Shaping a nanobody against a phage head-tail connector protein

The surface this nanobody covers on the phage gp6-like head-tail connector protein is a mix of helices and loops. One loop carries a lysine, a tyrosine and several acidic side chains, while the nearby helices present leucines, valines, tyrosines and an aspartate.

Target sequence: MTAAGRAAEADERLAACKKYMKVDYDEDDELIAGLMQANDAYLSGAGVRREINPAQHDLIVQAMTLQMYDARGADTPQQALETVPPVVRQMLNQLKLRCNYGGADDGGTSG

Starting nanobody, 120 residues: EVQLVESGGGLVQAGGSLRLSCAASGFDFSFSRIYWYRQAPGKEREWVAAIHYSGRTKYADSVKGRFTISRDNSKNTVYLQMNSLKPEDTAVYYCNVNRISGSLTRDDYWGQGTQVTVSS

Co-folded model of the target and the binder:
């Protein structure tokens, strides 16, 4: 993916996140993008690969970003996960499972 | 139950001032982002101002420099000070909060609105 393609995708993800969060102004774009990046990094470090299910990954990031943005007891991604609705944690657990087994790509049991 | 009640609207001549209030209850006001919106007859509702829990404020371009949003957490109240009013500011003004629900949807809460009429 080219640098221009990455920038366009990042802009689209930001716009979707702002719509989810009901942020109708642009002045916090840098802050929101930074929170999204922190949440992306946290999920990546936890073994989540966005390409396995981009839509589910992005919903999790949006929910976490909202908790941090509105300061609902969440200054970090870990704290955000503790405060999101339980369905978000369930989605994350299922996505981690798919990423750990590589979906269909894992192919077999080692056995 | 979340409740939002606007007050302070009225009839004012162009160039005048009004102060709107939004009394809030039923949620953690001190950690909530609160909005003012307005809706003129025959038009879609439009965003006017926002106040973050930290006190940081944002404004639509059409009102910058004339309107000031503020909050008093001890009274669970948000204010909109409107100065240098123009006839195009005539609208019903609403305060709004949204909260994420357990189903990942946003729950929007609106007050009943308060009418502001600016005569030329």
């Amino acid at each position: 993916m080219t640098a221009a393609g990455r920038a366009a995708e990042a802009d689209e993800r930001l716009a979707a996140c702002k719509k989810y969060m009901k942020v109708d102004y642009d002045e916090d774009d840098e802050l929101i993008a930074g929170l999204m990046q922190a949440n992306d990094a946290y999920l990546s470090g936890a073994g989540v690969r966005r390409e396995i299910n981009p839509a589910q990954h992005d919903l999790i990031v949006q929910a976490m970003t909202l908790q941090m943005y509105d300061a609902r007891g969440a200054d970090t991604p870990q704290q955000a996960l503790e405060t999101v609705p339980p369905v978000v944690r369930q989605m994350l657990n299922q996505l981690k499972l798919r990423c750990n087994y590589g979906g269909a790509d894992d192919g077999g049991t080692s056995g | 139950e979340v409740q939002l009640v606007e007050s302070g609207g009225g009839l004012v001549q162009a160039g005048g001032s009004l102060r709107l209030s939004c009394a809030a209850s039923g949620f953690d006001f001190s950690f909530s982002r609160i909005y003012w919106y307005r809706q003129a007859p025959g038009k879609e509702r439009e965003w006017v101002a926002a106040i973050h829990y930290s006190g940081r404020t944002k404004y639509a371009d059409s009102v910058k420099g004339r309107f000031t949003i503020s909050r008093d957490n001890s009274k669970n109240t948000v204010y909109l000070q409107m100065n240098s009013l123009k006839p195009e500011d005539t609208a019903v003004y609403y305060c709004n909060v949204n909260r994420i629900s357990g189903s990942l949807t946003r729950d929007d809460y609106w007050g009943q609105g308060t009418q502001v009429t600016v005569s030329s």

None of these binders has been made or tested; the structures and binding effects are all computed. Residues are numbered sequentially along each chain, not by an antibody scheme. A script chooses the mutations and applies them to the best design so far, called the parent.

In the starting model, the nanobody's CDR1 and CDR2 loops and neighboring framework meet the target between M21 and D28 and between Y69 and A71. CDR3 reaches target K22, L66, P85, V87 and V88.

1. The R33→L/Y53→V/L104→S variant is predicted to bind less avidly than the parent. In the parent, binder R33 hydrogen-bonds to the backbone of target M21 and K22, rests against Y69 and forms a salt bridge with D70. Binder Y53 covers target D70 and A71, and binder L104 meets target V87 and V88. All three side chains shrink, and the variant has no reliable pose to show which loss matters.

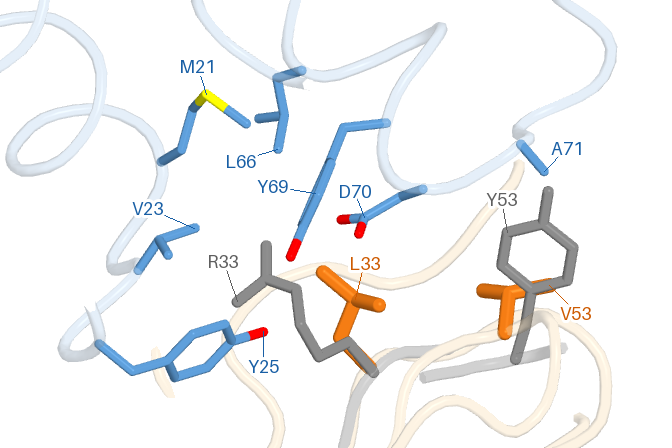
R33→L/Y53→V laid onto the parent's pose near target M21, Y69, D70 and A71, with old side chains gray, new ones orange and target residues blue. Here and below, any dashes link polar atoms that lie close in one sampled model; the text counts only contacts that most of the models share.

2. As a result of F31→N/R33→E/R106→Q, predicted affinity decreases. Binder F31 has no steady contact in the parent, and R106 only grazes target Y20 to K22. The variant's placement is uncertain, but the charge reversal is the natural suspect, since E33 would face the equally negative target D70.

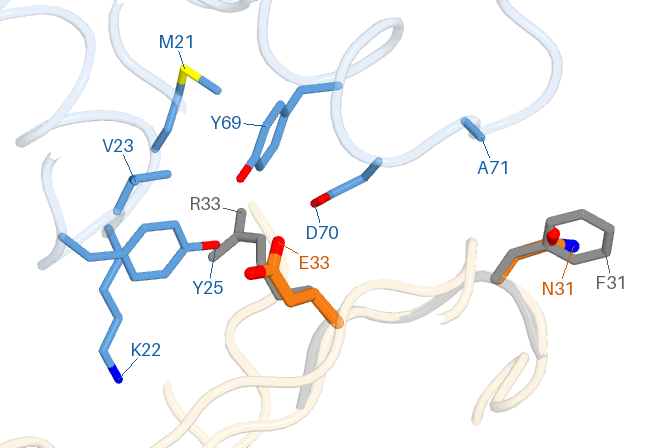
R33→E/F31→N on the parent's pose, beside target M21, K22, Y69 and D70.

3. With R33→L/I100→Y, affinity toward the target is expected to slip. Binder I100 sits against target L66 and P85, and the model cannot settle how a tyrosine would fit there. Leucine at binder position 33 can supply neither arginine's hydrogen bonds nor its salt bridge, which may be explanation enough.

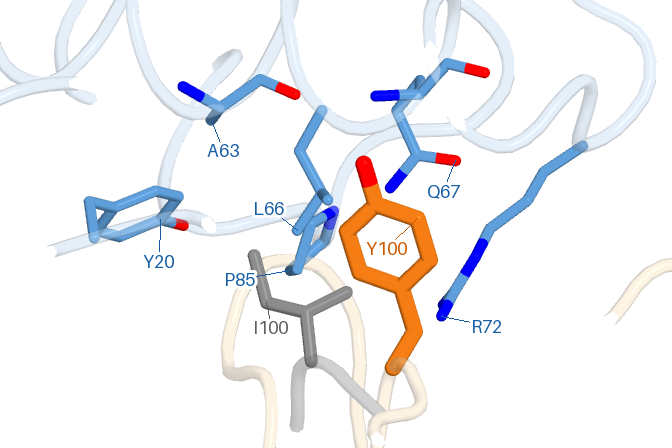
I100→Y on the parent's pose, among target Y20, L66, Q67 and P85.

4. Against the parent, the R33→I/L104→K variant loses on predicted affinity. No dependable pose emerges, but both mutations look mismatched in the parent's geometry. One puts a hydrocarbon beside target D70, and the other brings a charge to the nonpolar target V87 and V88.

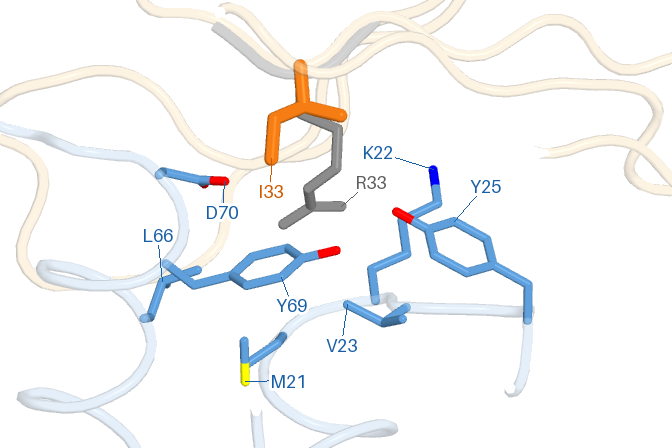
R33→I on the parent's pose, near target M21, K22, Y69 and D70.

5. Relative to the parent, R33→H/N96→Y is predicted to bind worse. Binder N96 has no steady contact to lose, and neither new side chain can be placed with confidence. Histidine is shorter than arginine and usually neutral, so it may fail to link the target's backbone at M21 and K22 with D70.

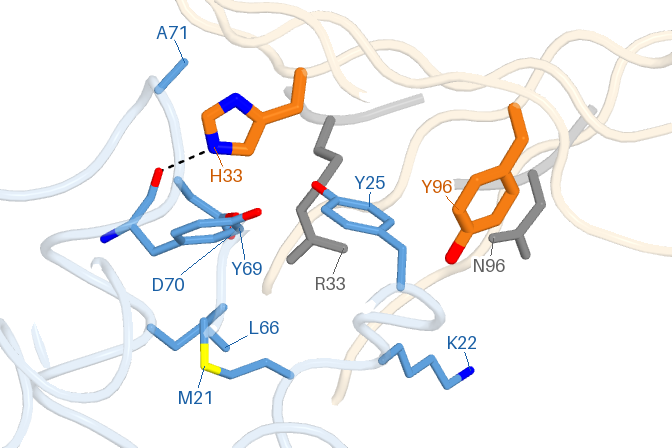
R33→H/N96→Y with target M21, K22, Y69 and D70.

6. The R33→I/Y35→L/Y59→R variant is expected to bind less avidly than the parent. Binder Y35 hydrogen-bonds to the backbone of target K22 and leans on Y25, while binder Y59 merely brushes target E27. The new pose is unresolved, but neither I33 nor L35 has a side chain able to keep the bonds to the target's backbone.

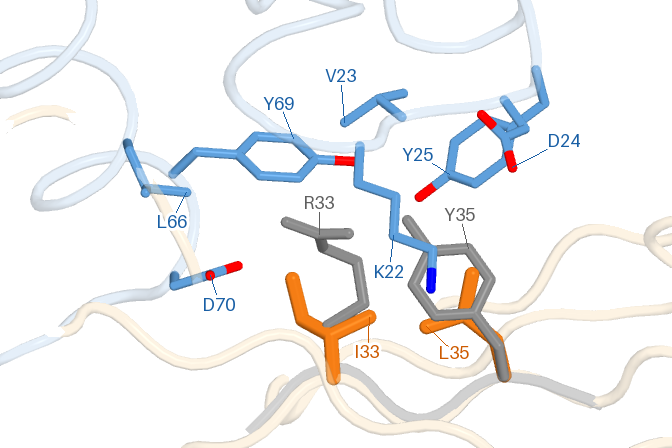
R33→I/Y35→L on the parent's pose, beside target K22, D24, Y25 and D70.

7. As a result of R33→D/R106→Y, computed affinity decreases. Aspartate at binder position 33 is short and would probably repel target D70. Without a trustworthy pose, there is no telling whether binder Y106 improves on arginine's faint contact with target Y20 to K22.

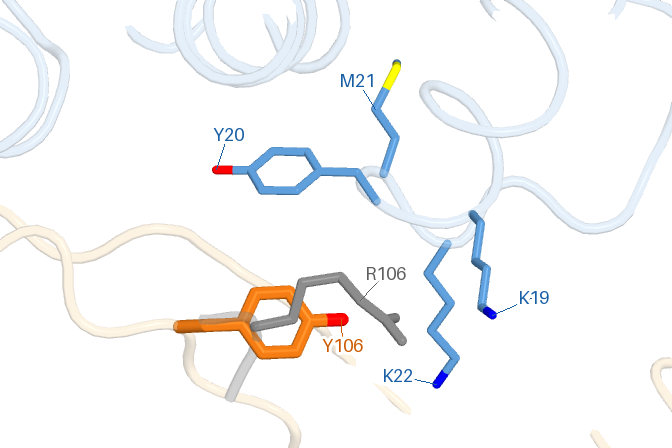
R106→Y on the parent's pose, next to target K19, Y20, M21 and K22.

8. With R33→M/D108→E, the model predicts a loss of affinity toward the target. Binder D108 forms a salt bridge with target K22, which glutamate could in principle preserve. Methionine offers much of arginine's length but none of its charge, making it the likelier cause, although the variant cannot be placed reliably.

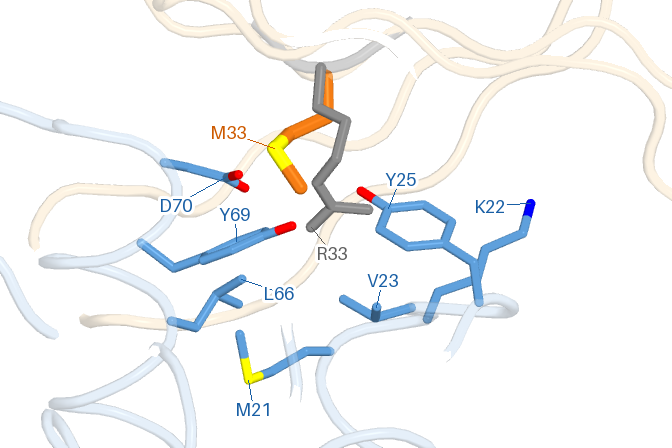
R33→M on the parent's pose, near target M21, K22, Y69 and D70.

9. Against the parent, the R56→W/K58→R variant wins on predicted affinity. Binder position 56 trades a salt bridge with target D28 for packing against Y69. Binder R58 does what lysine did, lying along target Y25 and E27 and pairing with D28. Plausibly one positive partner satisfies that aspartate, leaving position 56 more useful as an aromatic surface. Both mutations carry forward.

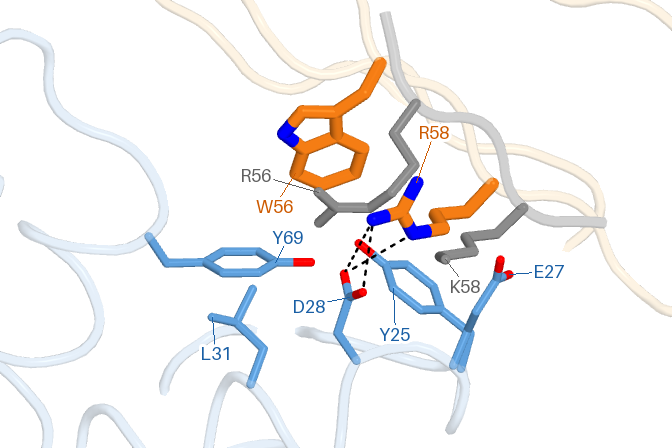
R56→W/K58→R with target Y25, E27, D28, L31 and Y69.

10. Relative to the new parent, F31→N/H52→Y/G102→P is predicted to bind far worse. In this parent, binder F31 rests on target R72, binder H52 hydrogen-bonds to the backbone of target Y69, and binder G102 skims target P85 and V87. Tyrosine might disrupt the hydrogen bond and proline might constrain CDR3, but no clear pose separates these possibilities.

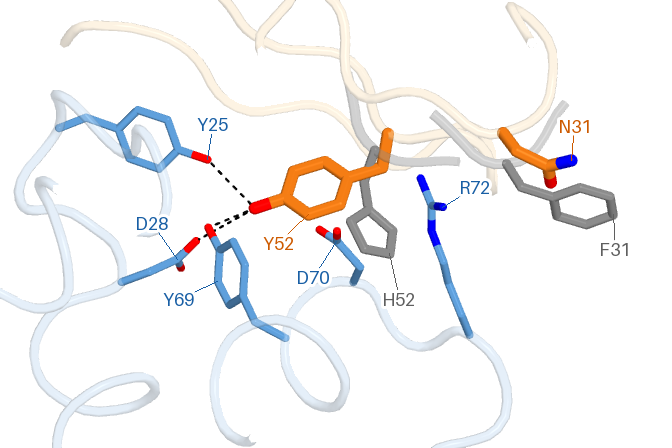
H52→Y/F31→N with target Y25, Y69, D70 and R72.

11. The F31→L/R33→L variant is expected to bind far less avidly than the parent. It removes the ring that meets target R72, along with the arginine that ties target M21 and K22 to D70. The pose is uncertain, though the result fits the earlier replacements of binder R33.

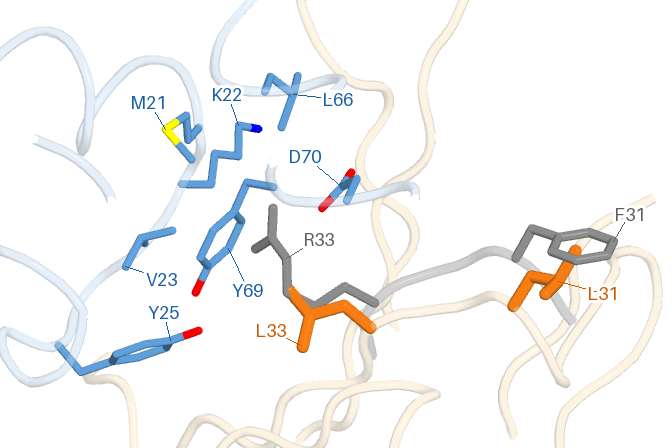
R33→L/F31→L with target M21, K22, Y69 and D70.

12. As a result of F31→N/Y53→T/R106→L, predicted affinity increases. Where binder R106 had come to lean on target Y20, leucine nestles against target M21, K22 and L66, and its backbone hydrogen-bonds to K22. Binder N31 gives up the contact with target R72, and T53 replaces tyrosine's contacts along target D70 to R72 with a hydrogen bond to the D70 backbone. Elsewhere, binder H52 gains packing against target Y69, and the backbone of binder L104 bonds to target Y20. A closer CDR3 fit is a plausible reason, though no mutation is isolated. All three carry forward.

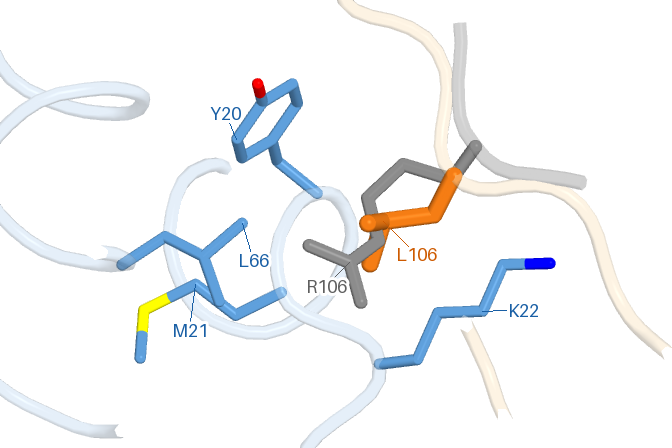
R106→L among target Y20, M21, K22 and L66.

13. With R33→M/L104→F, much of the predicted affinity is lost. Binder L104 fits among target L59, P85, V87 and V88, where phenylalanine may be too bulky. However, the salt bridge from binder R33 to target D70 also goes, and the lack of a reliable pose leaves phenylalanine's part unknown.

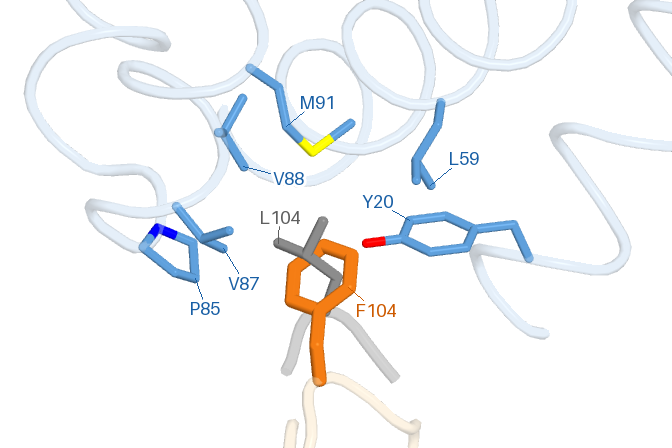
L104→F on the parent's pose, among target L59, P85, V87, V88 and M91.

14. Against the parent, the Y35→R/I100→L variant wins on computed affinity. Binder R35 keeps tyrosine's hydrogen bond to the backbone of target K22 and adds a salt bridge with D24, while binder L100 covers target L66 and P85 as isoleucine did. Binder N31 and T53 gain hydrogen bonds to target R72, and binder R33 regains its bond to the backbone of target K22, although binder N98 loses contact with that lysine. A positive charge suits this acidic loop and may explain the gain. Both mutations join the parent.

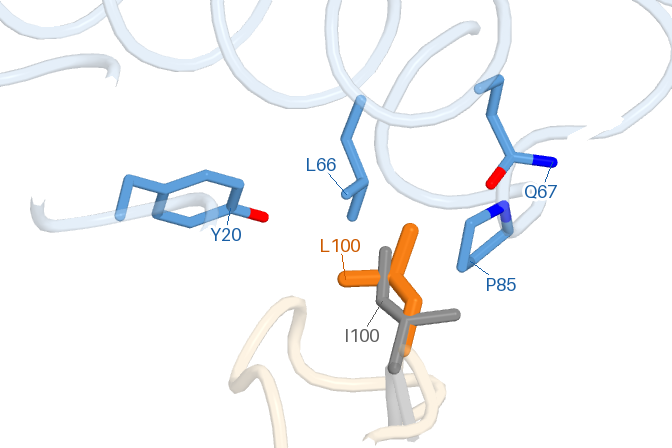
I100→L with target Y20, L66, Q67 and P85.

15. Relative to the parent, R35→K/L100→W/L106→R is predicted to bind about the same. Binder K35 preserves arginine's interactions. Binder W100 keeps target L66 and P85, extends to Y20 and A63, and hydrogen-bonds to Q67. Meanwhile, binder R106 meets target Y20 and L66 but lets go of M21 and K22. The gains and losses may cancel, and the parent stays.

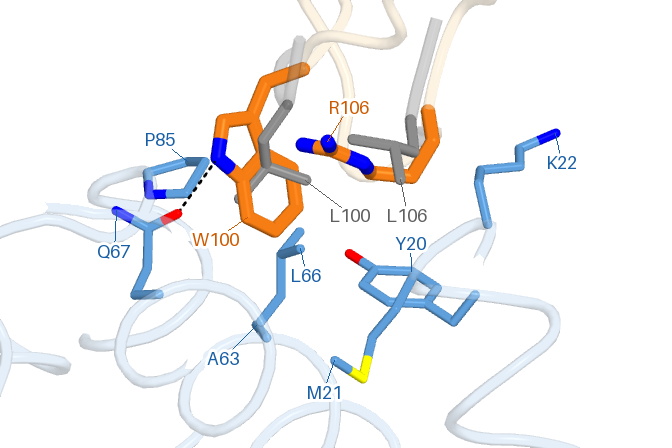
L100→W/L106→R with target Y20, K22, A63, L66, Q67 and P85.

16. The H52→Y/G102→P variant is expected to bind far less avidly than the parent. Binder Y52 hydrogen-bonds to target Y25 and Y69, but histidine's bond to the Y69 backbone is gone. Binder R33 loses its hold on target K22 and Y69, and binder N31 loses its bond to target R72. Proline, like glycine, only skims target P85 and V87, which suggests that the larger ring at binder position 52 unsettles its neighbors.

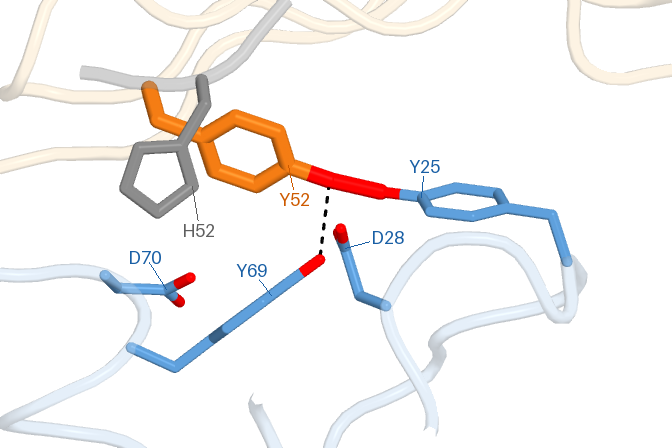
H52→Y with target Y25, D28, Y69 and D70.

17. As a result of H52→Y/S54→G, predicted affinity decreases sharply. Binder Y52 bonds to target Y25 and lies against Y69 and D70. Binder G54, replacing a serine that grazed target R72, bonds backbone to backbone with target D70, and binder W56 and R58 add contacts too. Yet histidine's bond to the target backbone disappears again, along with the same contacts from binder N31 and R33. The new interactions apparently cannot compensate, and the parent stays.

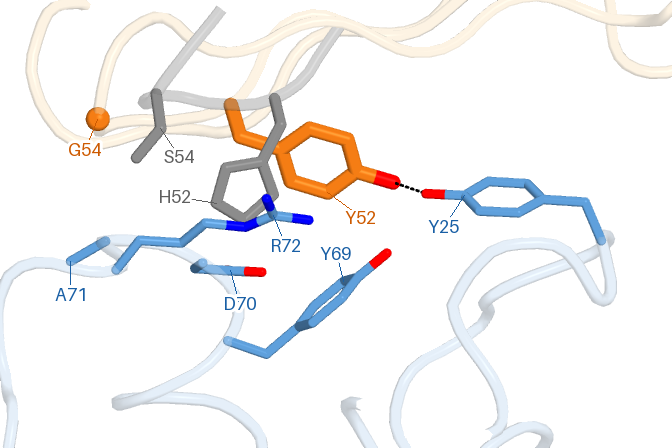
H52→Y/S54→G with target Y25, Y69, D70, A71 and R72.

The best design is variant 14, which carries F31→N/Y35→R/Y53→T/R56→W/K58→R/I100→L/R106→L. It is predicted to bind far better than the starting nanobody, with a confidently modelled interface.

Final sequence: EVQLVESGGGLVQAGGSLRLSCAASGFDFSNSRIRWYRQAPGKEREWVAAIHTSGWTRYADSVKGRFTISRDNSKNTVYLQMNSLKPEDTAVYYCNVNRLSGSLTLDDYWGQGTQVTVSS

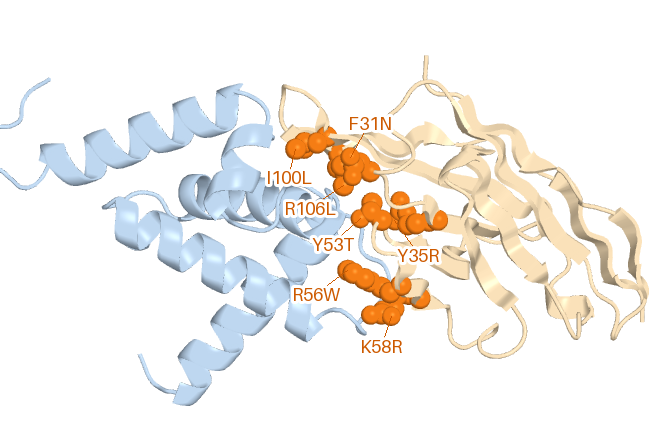
The final complex, with the target pale blue, the binder pale orange and side chains that differ from the start as orange spheres.

At the center of this interface, the predictions favor polar side chains that grip the target's backbone. Binder R33 links target M21 and K22 to Y69 and D70, and binder H52 holds the backbone of target Y69. The compact binder residues N31 and T53 continue that network to target D70 and R72.

Along the target's charged loop, they favor complementary charges: binder R35, or perhaps lysine, for target D24; binder R58 for target D28; binder K64 for target E27; and binder D108 for target K22. Binder Y37, W47 and A50 surround target D24 and Y25. Binder W56, first modelled against target Y69, finally bonds to target D28 and rests on target L31, so its exact role is less certain.

For CDR3, the predictions favor leucines at binder positions 100, 104 and 106, covering target M21, L59, L66, P85, V87, V88 and M91. Position 100 also appears to have room for tryptophan.

They argue against replacing binder R33 with nonpolar, acidic or histidine side chains, and against tyrosine at binder position 52. Neither change is tried alone, but every variant containing one is predicted to bind worse. The case against changing binder L104 is weaker, because each such variant also lacks R33.